Client: How does an antibody grip a surface that mixes acidic and basic side chains with hydrophobic ones? My target is RPABC2, a subunit shared by RNA polymerases I, II and III.

Target sequence: MLREDLRYRSSPEEEGQENVEILPSGERPQANQKRITTPYMTKYERARVLGTRALQIAMCAPVMVELEGETDPLLIAMKELKARKIPIIIRRYLPDGSYEDWGVDELIITD

Starting antibody Fv, numbered sequentially along each chain: VH: EVQLVESGGSVVQPGRALRLSCAASGISLSDYYMYWVRQAPGKGLEWLGYISRVLNRTYYADSVKGRFTISRDNSKNTLYLQMNSLRIEDTAVYYCAKQNGPSTPQDLYLDVWGQGTTVTVSS VL: QSVLTQPRSVSGSPGQSVTISCTGTSSDVGDDYHVSWYQQHPGKAPKFMIYDDKRRSSGVPDRFSGSKSGNTASLIISGLQAEDEADYYCSSPINANILVFGGGTQLTVL

Predicted structure:
Amino acid sequence: MLREDLRYRSSPEEEGQENVEILPSGERPQANQKRITTPYMTKYERARVLGTRALQIAMCAPVMVELEGETDPLLIAMKELKARKIPIIIRRYLPDGSYEDWGVDELIITD
Amino acid sequence: EVQLVESGGSVVQPGRALRLSCAASGISLSDYYMYWVRQAPGKGLEWLGYISRVLNRTYYADSVKGRFTISRDNSKNTLYLQMNSLRIEDTAVYYCAKQNGPSTPQDLYLDVWGQGTTVTVSS
Amino acid sequence: QSVLTQPRSVSGSPGQSVTISCTGTSSDVGDDYHVSWYQQHPGKAPKFMIYDDKRRSSGVPDRFSGSKSGNTASLIISGLQAEDEADYYCSSPINANILVFGGGTQLTVL
Repeated sequence: MLREDLRYRSSPEEEGQENVEILPSGERPQANQKRITTPYMTKYERARVLGTRALQIAMCAPVMVELEGETDPLLIAMKELKARKIPIIIRRYLPDGSYEDWGVDELIITD
Repeated sequence: EVQLVESGGSVVQPGRALRLSCAASGISLSDYYMYWVRQAPGKGLEWLGYISRVLNRTYYADSVKGRFTISRDNSKNTLYLQMNSLRIEDTAVYYCAKQNGPSTPQDLYLDVWGQGTTVTVSS
Repeated sequence: QSVLTQPRSVSGSPGQSVTISCTGTSSDVGDDYHVSWYQQHPGKAPKFMIYDDKRRSSGVPDRFSGSKSGNTASLIISGLQAEDEADYYCSSPINANILVFGGGTQLTVL
């Protein structure tokens, strides 16, 4: 798939980015030391994370919070996001082809 | 009452390995980022690394990257620091510490500390 | 690399005020991440004192206060007492959960 290597001039604040990848949970060797991208979760990232997590929950993935009678996978994912317990890594690609990995619980979420 | 107790510190020769333990009570370690911090004699605090609460992702200071490994055993509620290829400059008191509750990452601080365990690396 | 710079030592007489500074870059001390302060007496583990740049931990006397302006955080100790003689460290969770400490400041009460 052709990457958009010229996208580093695009506006990253609230719009979706194809240079962001949602990774499954699990142990991975991590080389990230210092990250230079925004410490804020973008609106695109938030939407991708919630959609991905809701799908996982609908496919019977273990839920990380007390349900308290809630059965809607999206509302469950939103509860997990507020509790900072979503087991998802966001990979952000930089213009030079390198990347940063951010756990969802490492990002500032401004609802 | 939240309590962290380190153990496993000893006198070892350079090049050897040592594993430190941090036993927690009053909390579940899986709910918090956990940190290792050391202090060489007469020196300041040096952050060594952390393990994340959900994904068990680990990060290390450059001084120990590749030699030290942080892990957690949730069934024993115990945090570990595996130290390999020990050097004389690794001589220090080693502390484990707990992040403040599940707050925003911008306001991270270490609210509970253990009393420390001493590692001496000498030939 | 992120470095939090503190003076090596400060001193003051009982009853006076001292200020301990902690200077970094905007990515260390600036708007995105808040500074915390720790007190350490000899032979003891560090004690958490200040969070969110200026808020006191439970049980910390009112004479301890924190502030931040630009890239400099400050710990202010008024009404200095003999038991305040200790080392003081600033810390910031720079770049998310990567935590750094300043080099520490030895406070001597004369």

Consultant: It has to bury the hydrophobic groups while finding partners for the charges it covers. All structures and binding outcomes here are computed, not measured.

Client: Does heavy-chain Y33K reduce affinity for the target?

Consultant: Yes, predicted affinity decreases. The CDR-H1 tyrosine rests against target D105 and hydrogen bonds to it. Lysine might seem a natural partner for aspartate, but the variant has no reliable placement on the target, so the cause is unclear.

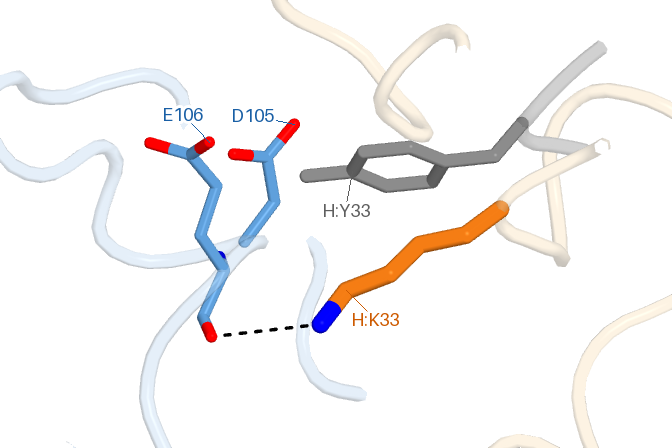
Heavy-chain Y33K near target D105 and E106, with the old side chain gray, the new one orange and target residues blue. Dashes in these pictures mark polar contacts in a single prediction; only those that persist from model to model count as bonds in the text.

Client: Do heavy-chain L55F and Q106V together make the antibody less effective at binding?

Consultant: Yes, less effective in the predictions. In the parent, heavy-chain L55 in CDR-H2 lies against target S25, P87, I88 and I89, while heavy-chain Q106 in CDR-H3 meets target I108. The variant's binding geometry is uncertain, and neither mutation can be singled out.

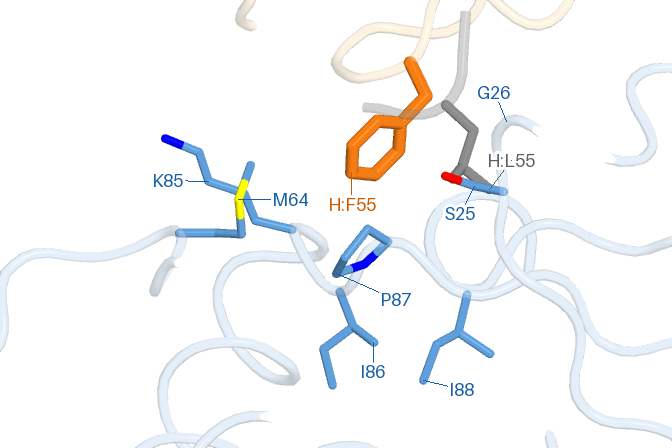
Heavy-chain L55F with target residues including S25, P87 and I88.

Client: Does light-chain D32E tend to improve or spoil binding?

Consultant: It is predicted to do neither. The CDR-L1 aspartate only grazes target Y40 and I108, and glutamate grazes just Y40. Keeping the charge at a peripheral position probably changes little. The parent stays.

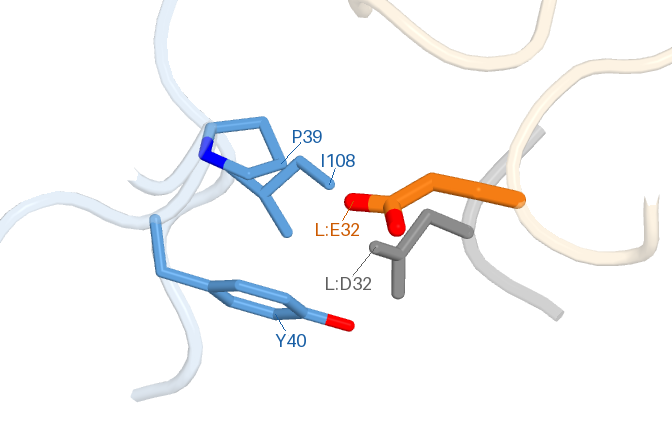
Light-chain D32E near target P39, Y40 and I108.

Client: I'm tempted to drop heavy-chain Y33N. Would I miss a better binder?

Consultant: Yes, keep it: it is predicted to bind better and becomes the parent. Asparagine gives up tyrosine's contacts with target D105 and makes no steady replacement. However, heavy-chain V54 now meets D105, while heavy-chain Y59 and light-chain A96 reach target E106. A side chain shorter than tyrosine or lysine may let its neighbors settle closer.

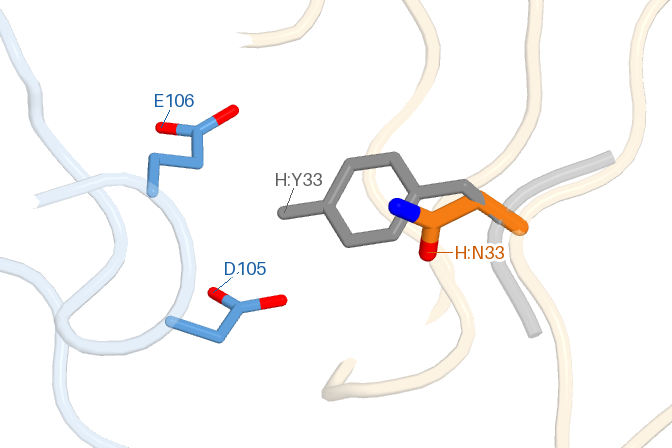
Heavy-chain Y33N near target D105 and E106.

Client: If heavy-chain R53S were the only difference from this parent, would binding remain the same?

Consultant: Yes, the computed binding is about the same. The CDR-H2 arginine hydrogen bonds to the backbone of target A83 and R84, whereas serine has no lasting contact. Those bonds apparently add little overall. The parent keeps arginine.

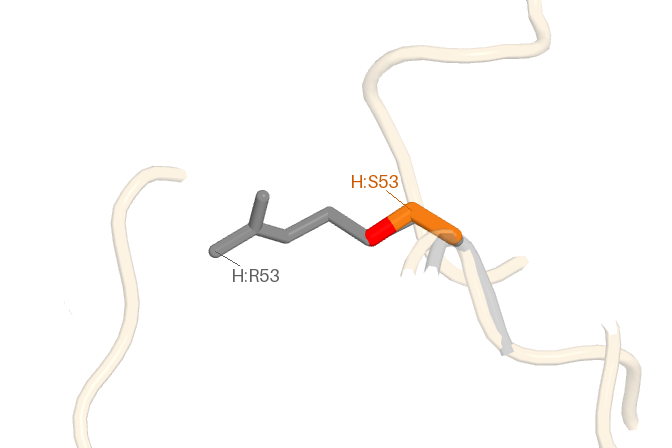
Heavy-chain R53S, with the old binder laid onto the new pose and no target residue close enough to draw.

Client: Does heavy-chain P105K make a weaker binder?

Consultant: No, a stronger one by prediction, and it is the new parent. The CDR-H3 proline sits against target R84, E106, L107 and I108; lysine merely brushes Y40 and I108. Elsewhere, heavy-chain D31 forms a salt bridge with target K85, and heavy-chain S52 and R53 hydrogen bond to target D105, although some other contacts disappear. Removing the rigid proline may let the antibody reseat itself.

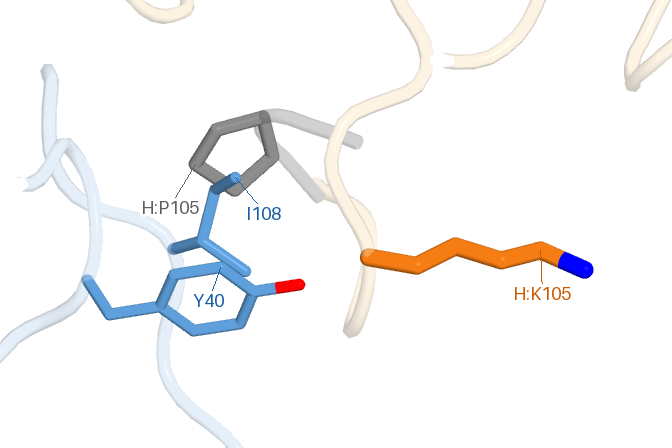
Heavy-chain P105K near target Y40 and I108, with the old binder laid onto the new pose.

Client: Does heavy-chain S103L reduce affinity?

Consultant: No, predicted affinity holds steady. Serine in CDR-H3 skims target I108 and I109. Leucine nestles against I108 and makes a backbone-to-backbone hydrogen bond with I109. The chemistry looks suitable, yet the added contacts bring no clear gain, so the parent stays.

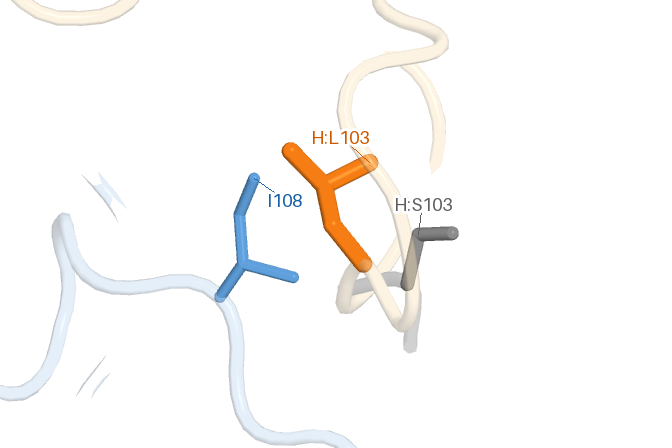
Heavy-chain S103L beside target I108.

Client: Do heavy-chain V54H and light-chain A96L together make binding less effective?

Consultant: Yes, far less effective, the predictions say. The CDR-H2 valine fits against target K85, P87 and D105, its backbone bonding to D105. The CDR-L3 alanine lightly touches target P39, W102, E106 and I108. The variant finds no dependable pose; either larger side chain might crowd the interface.

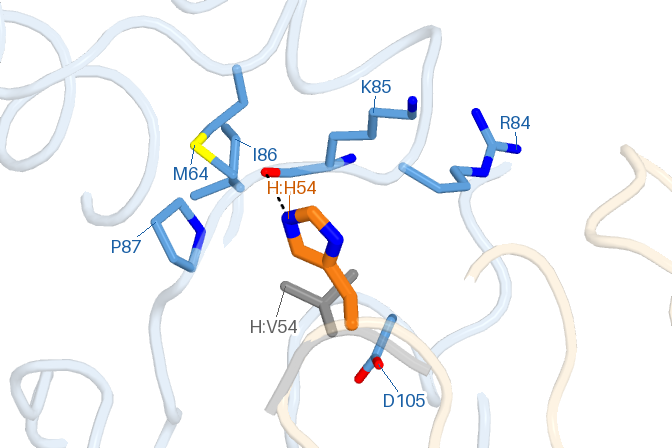
Heavy-chain V54H with target residues including K85, P87 and D105.

Client: Would heavy-chain T104Y improve or spoil binding?

Consultant: It is expected to spoil it badly. This CDR-H3 threonine makes glancing contacts with target Y40, R84, I108, I109 and T110. Tyrosine retains only those with R84 and T110, and heavy-chain Q106 loses target P39. The ring may be too bulky for the loop to lie close.

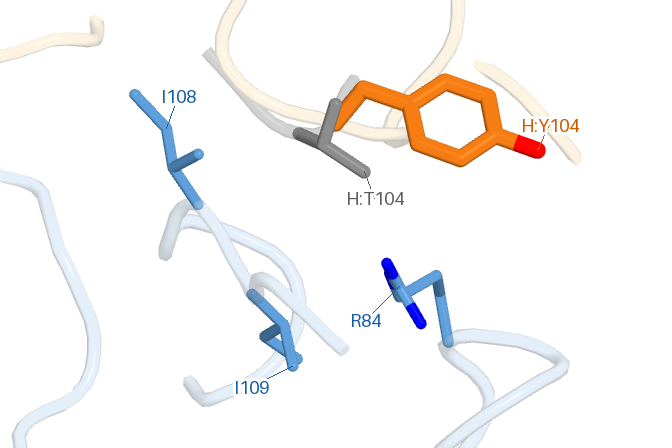
Heavy-chain T104Y near target R84, I108 and I109.

Client: Would dropping heavy-chain R53E mean missing a better binder?

Consultant: No, drop it; predicted binding falls sharply. Arginine bonds to the backbone of target R84 and D105. Glutamate instead forms a salt bridge with target K85, while heavy-chain D31 loses its own, and heavy-chain S52 and V54 lose their bonds to D105. Since serine is tolerated here, the likely trouble is negative charge near D105, competing for K85.

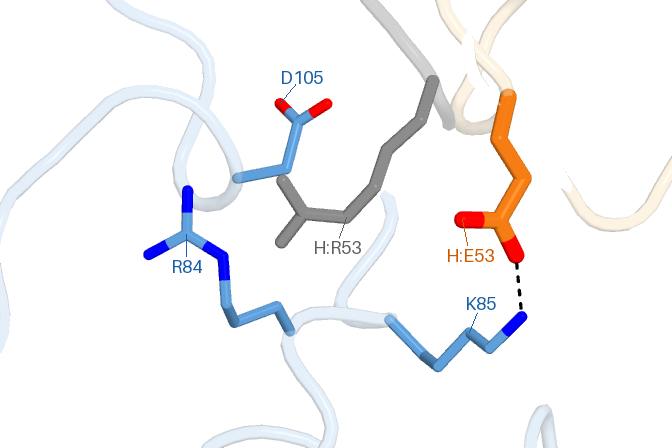
Heavy-chain R53E among target R84, K85 and D105.

Client: With heavy-chain V54F and L55A as the only differences, would binding remain the same?

Consultant: No, it would decrease greatly in the model. Both parent residues lean on target P87 and bond to D105 through their backbones. The variant cannot be placed with confidence. Enlarging one while shrinking the other may disrupt that fit, but their effects are inseparable here.

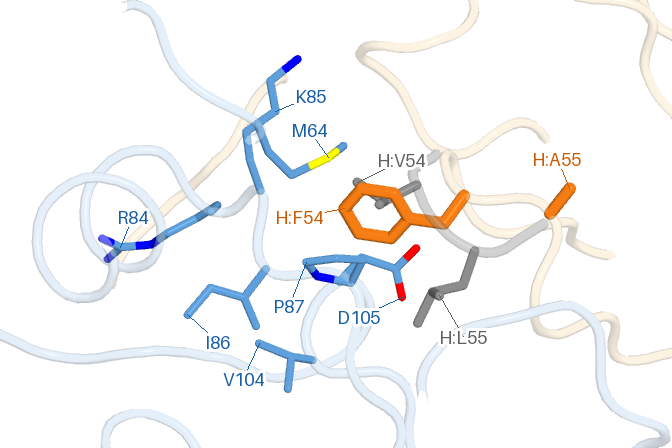
Heavy-chain V54F and L55A near target K85, P87 and D105, with the variant laid onto the earlier design's pose.

Client: Does heavy-chain Q106L weaken the binder?

Consultant: No, it is predicted to strengthen it, and we carry it forward. Glutamine lies against target P39, Y40 and I108. Leucine keeps P39 and I108 and adds a backbone hydrogen bond to Y40. A nonpolar side chain plausibly suits proline and isoleucine better than an amide does.

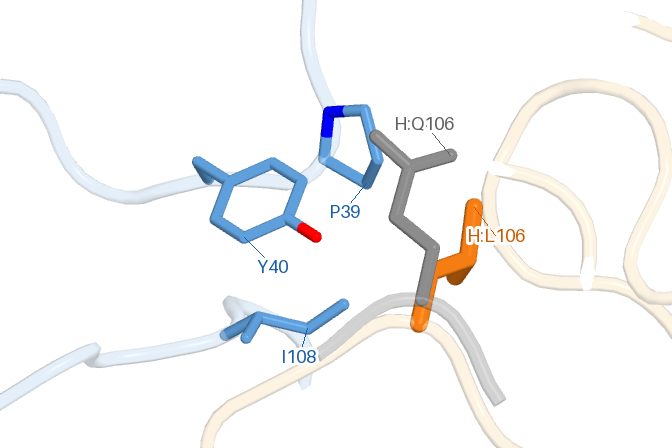
Heavy-chain Q106L beside target P39, Y40 and I108.

Client: Do heavy-chain R53S and S103L together reduce affinity?

Consultant: No, computed affinity increases, and both enter the parent. Serine trades arginine's bond to target R84 for a backbone bond to D105. Leucine replaces faint contacts with packing against target I108 and backbone bonds to R84 and I109. Each alone is neutral on an earlier parent, so the gain may reflect their pairing or the changed background.

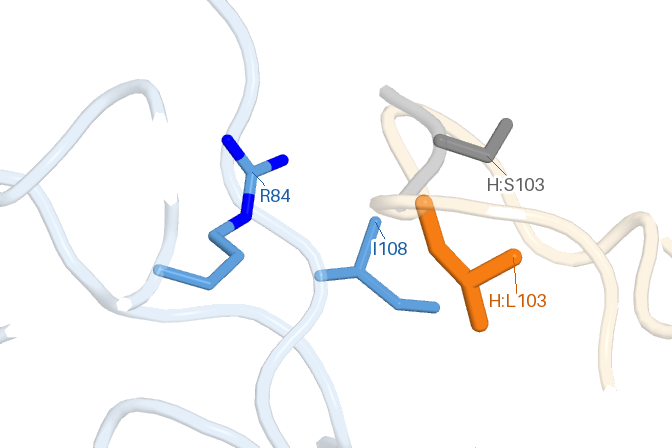
Heavy-chain S103L near target R84 and I108.

Client: Does heavy-chain R57E make binding less effective?

Consultant: Yes, much less effective by prediction. This CDR-H2 arginine forms a salt bridge with target E106 and bonds to the backbone of D101, despite sitting near target R35. Glutamate finds target R28 but loses both interactions and puts a like charge beside E106, which probably outweighs the new pairing.

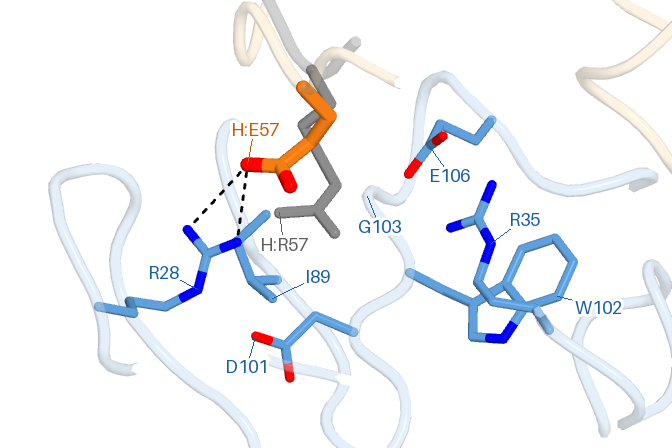
Heavy-chain R57E with target residues including R28, R35, D101 and E106.

Client: Does heavy-chain Y59L help or harm binding?

Consultant: Neither, as modelled. The CDR-H2 tyrosine grazes target N32, Q33 and R35; leucine sits more firmly against N32 and Q33. Heavy-chain T58 gains bonds to N32 while heavy-chain Y60 and K65 lose packing there, apparently an even trade. Tyrosine stays.

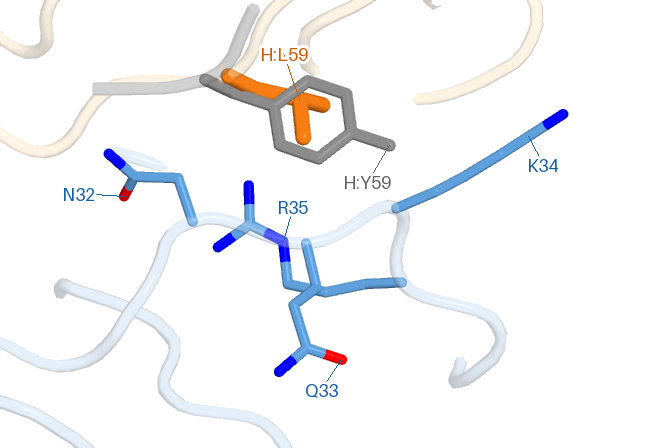
Heavy-chain Y59L near target N32, Q33, K34 and R35.

Client: If I drop heavy-chain D31Q, do I miss a better binder?

Consultant: No, predicted binding declines. The CDR-H1 aspartate forms a salt bridge with target K85, which neutral glutamine scarcely reaches. Contacts with target Q30 and N32 also fall away. The charge pair probably helps anchor the antibody.

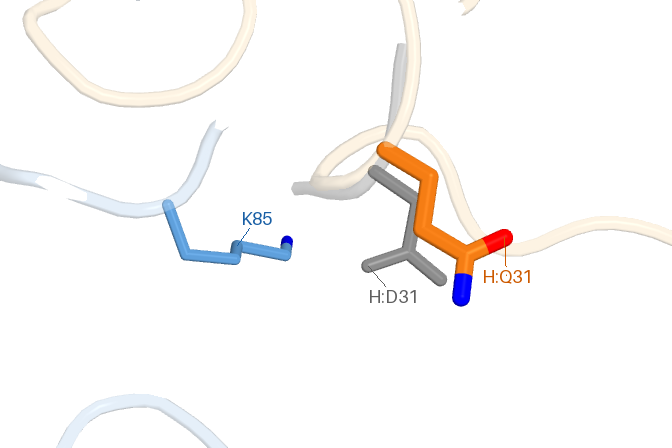
Heavy-chain D31Q beside target K85.

Client: Which design is best overall?

Consultant: The one carrying heavy-chain Y33N, R53S, S103L, P105K and Q106L. It is predicted to bind far better than the start, with a confidently modelled interface.

Final sequence: VH: EVQLVESGGSVVQPGRALRLSCAASGISLSDYNMYWVRQAPGKGLEWLGYISSVLNRTYYADSVKGRFTISRDNSKNTLYLQMNSLRIEDTAVYYCAKQNGPLTKLDLYLDVWGQGTTVTVSS VL: QSVLTQPRSVSGSPGQSVTISCTGTSSDVGDDYHVSWYQQHPGKAPKFMIYDDKRRSSGVPDRFSGSKSGNTASLIISGLQAEDEADYYCSSPINANILVFGGGTQLTVL

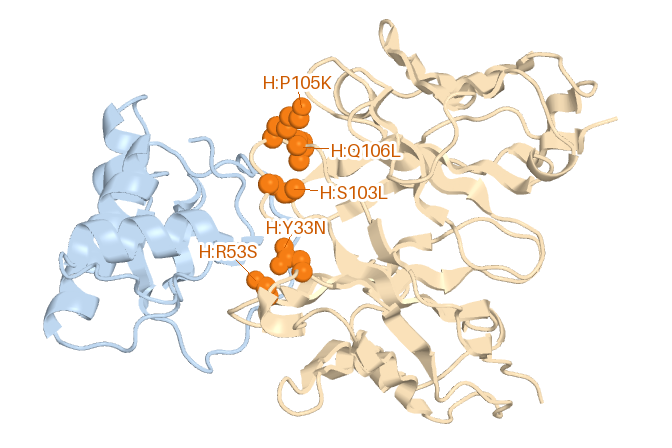
The final complex, with the target pale blue, the binder pale orange and side chains that differ from the start as orange spheres.

Client: What does this target want from a binder?

Consultant: The predictions favor an interface carried by the heavy chain, with acidic D31 facing target K85 and basic R57 facing target E106. Target D105 is held by hydrogen bonds from small, polar heavy-chain N33 and S52 and the backbone of heavy-chain residues 53 to 55. Aliphatic heavy-chain V54 and L55 cover target P87.

In CDR-H3, they favor leucines at 103 and 106 against target I108, with serine at heavy-chain 53 accompanying the former, and lysine over proline at 105. They disfavor acids at heavy-chain 53 or 57, lysine at 33, tyrosine at 104 and losing the charge at 31. Larger rings at heavy-chain 54 or 55 also look risky, though that evidence comes only from paired mutations.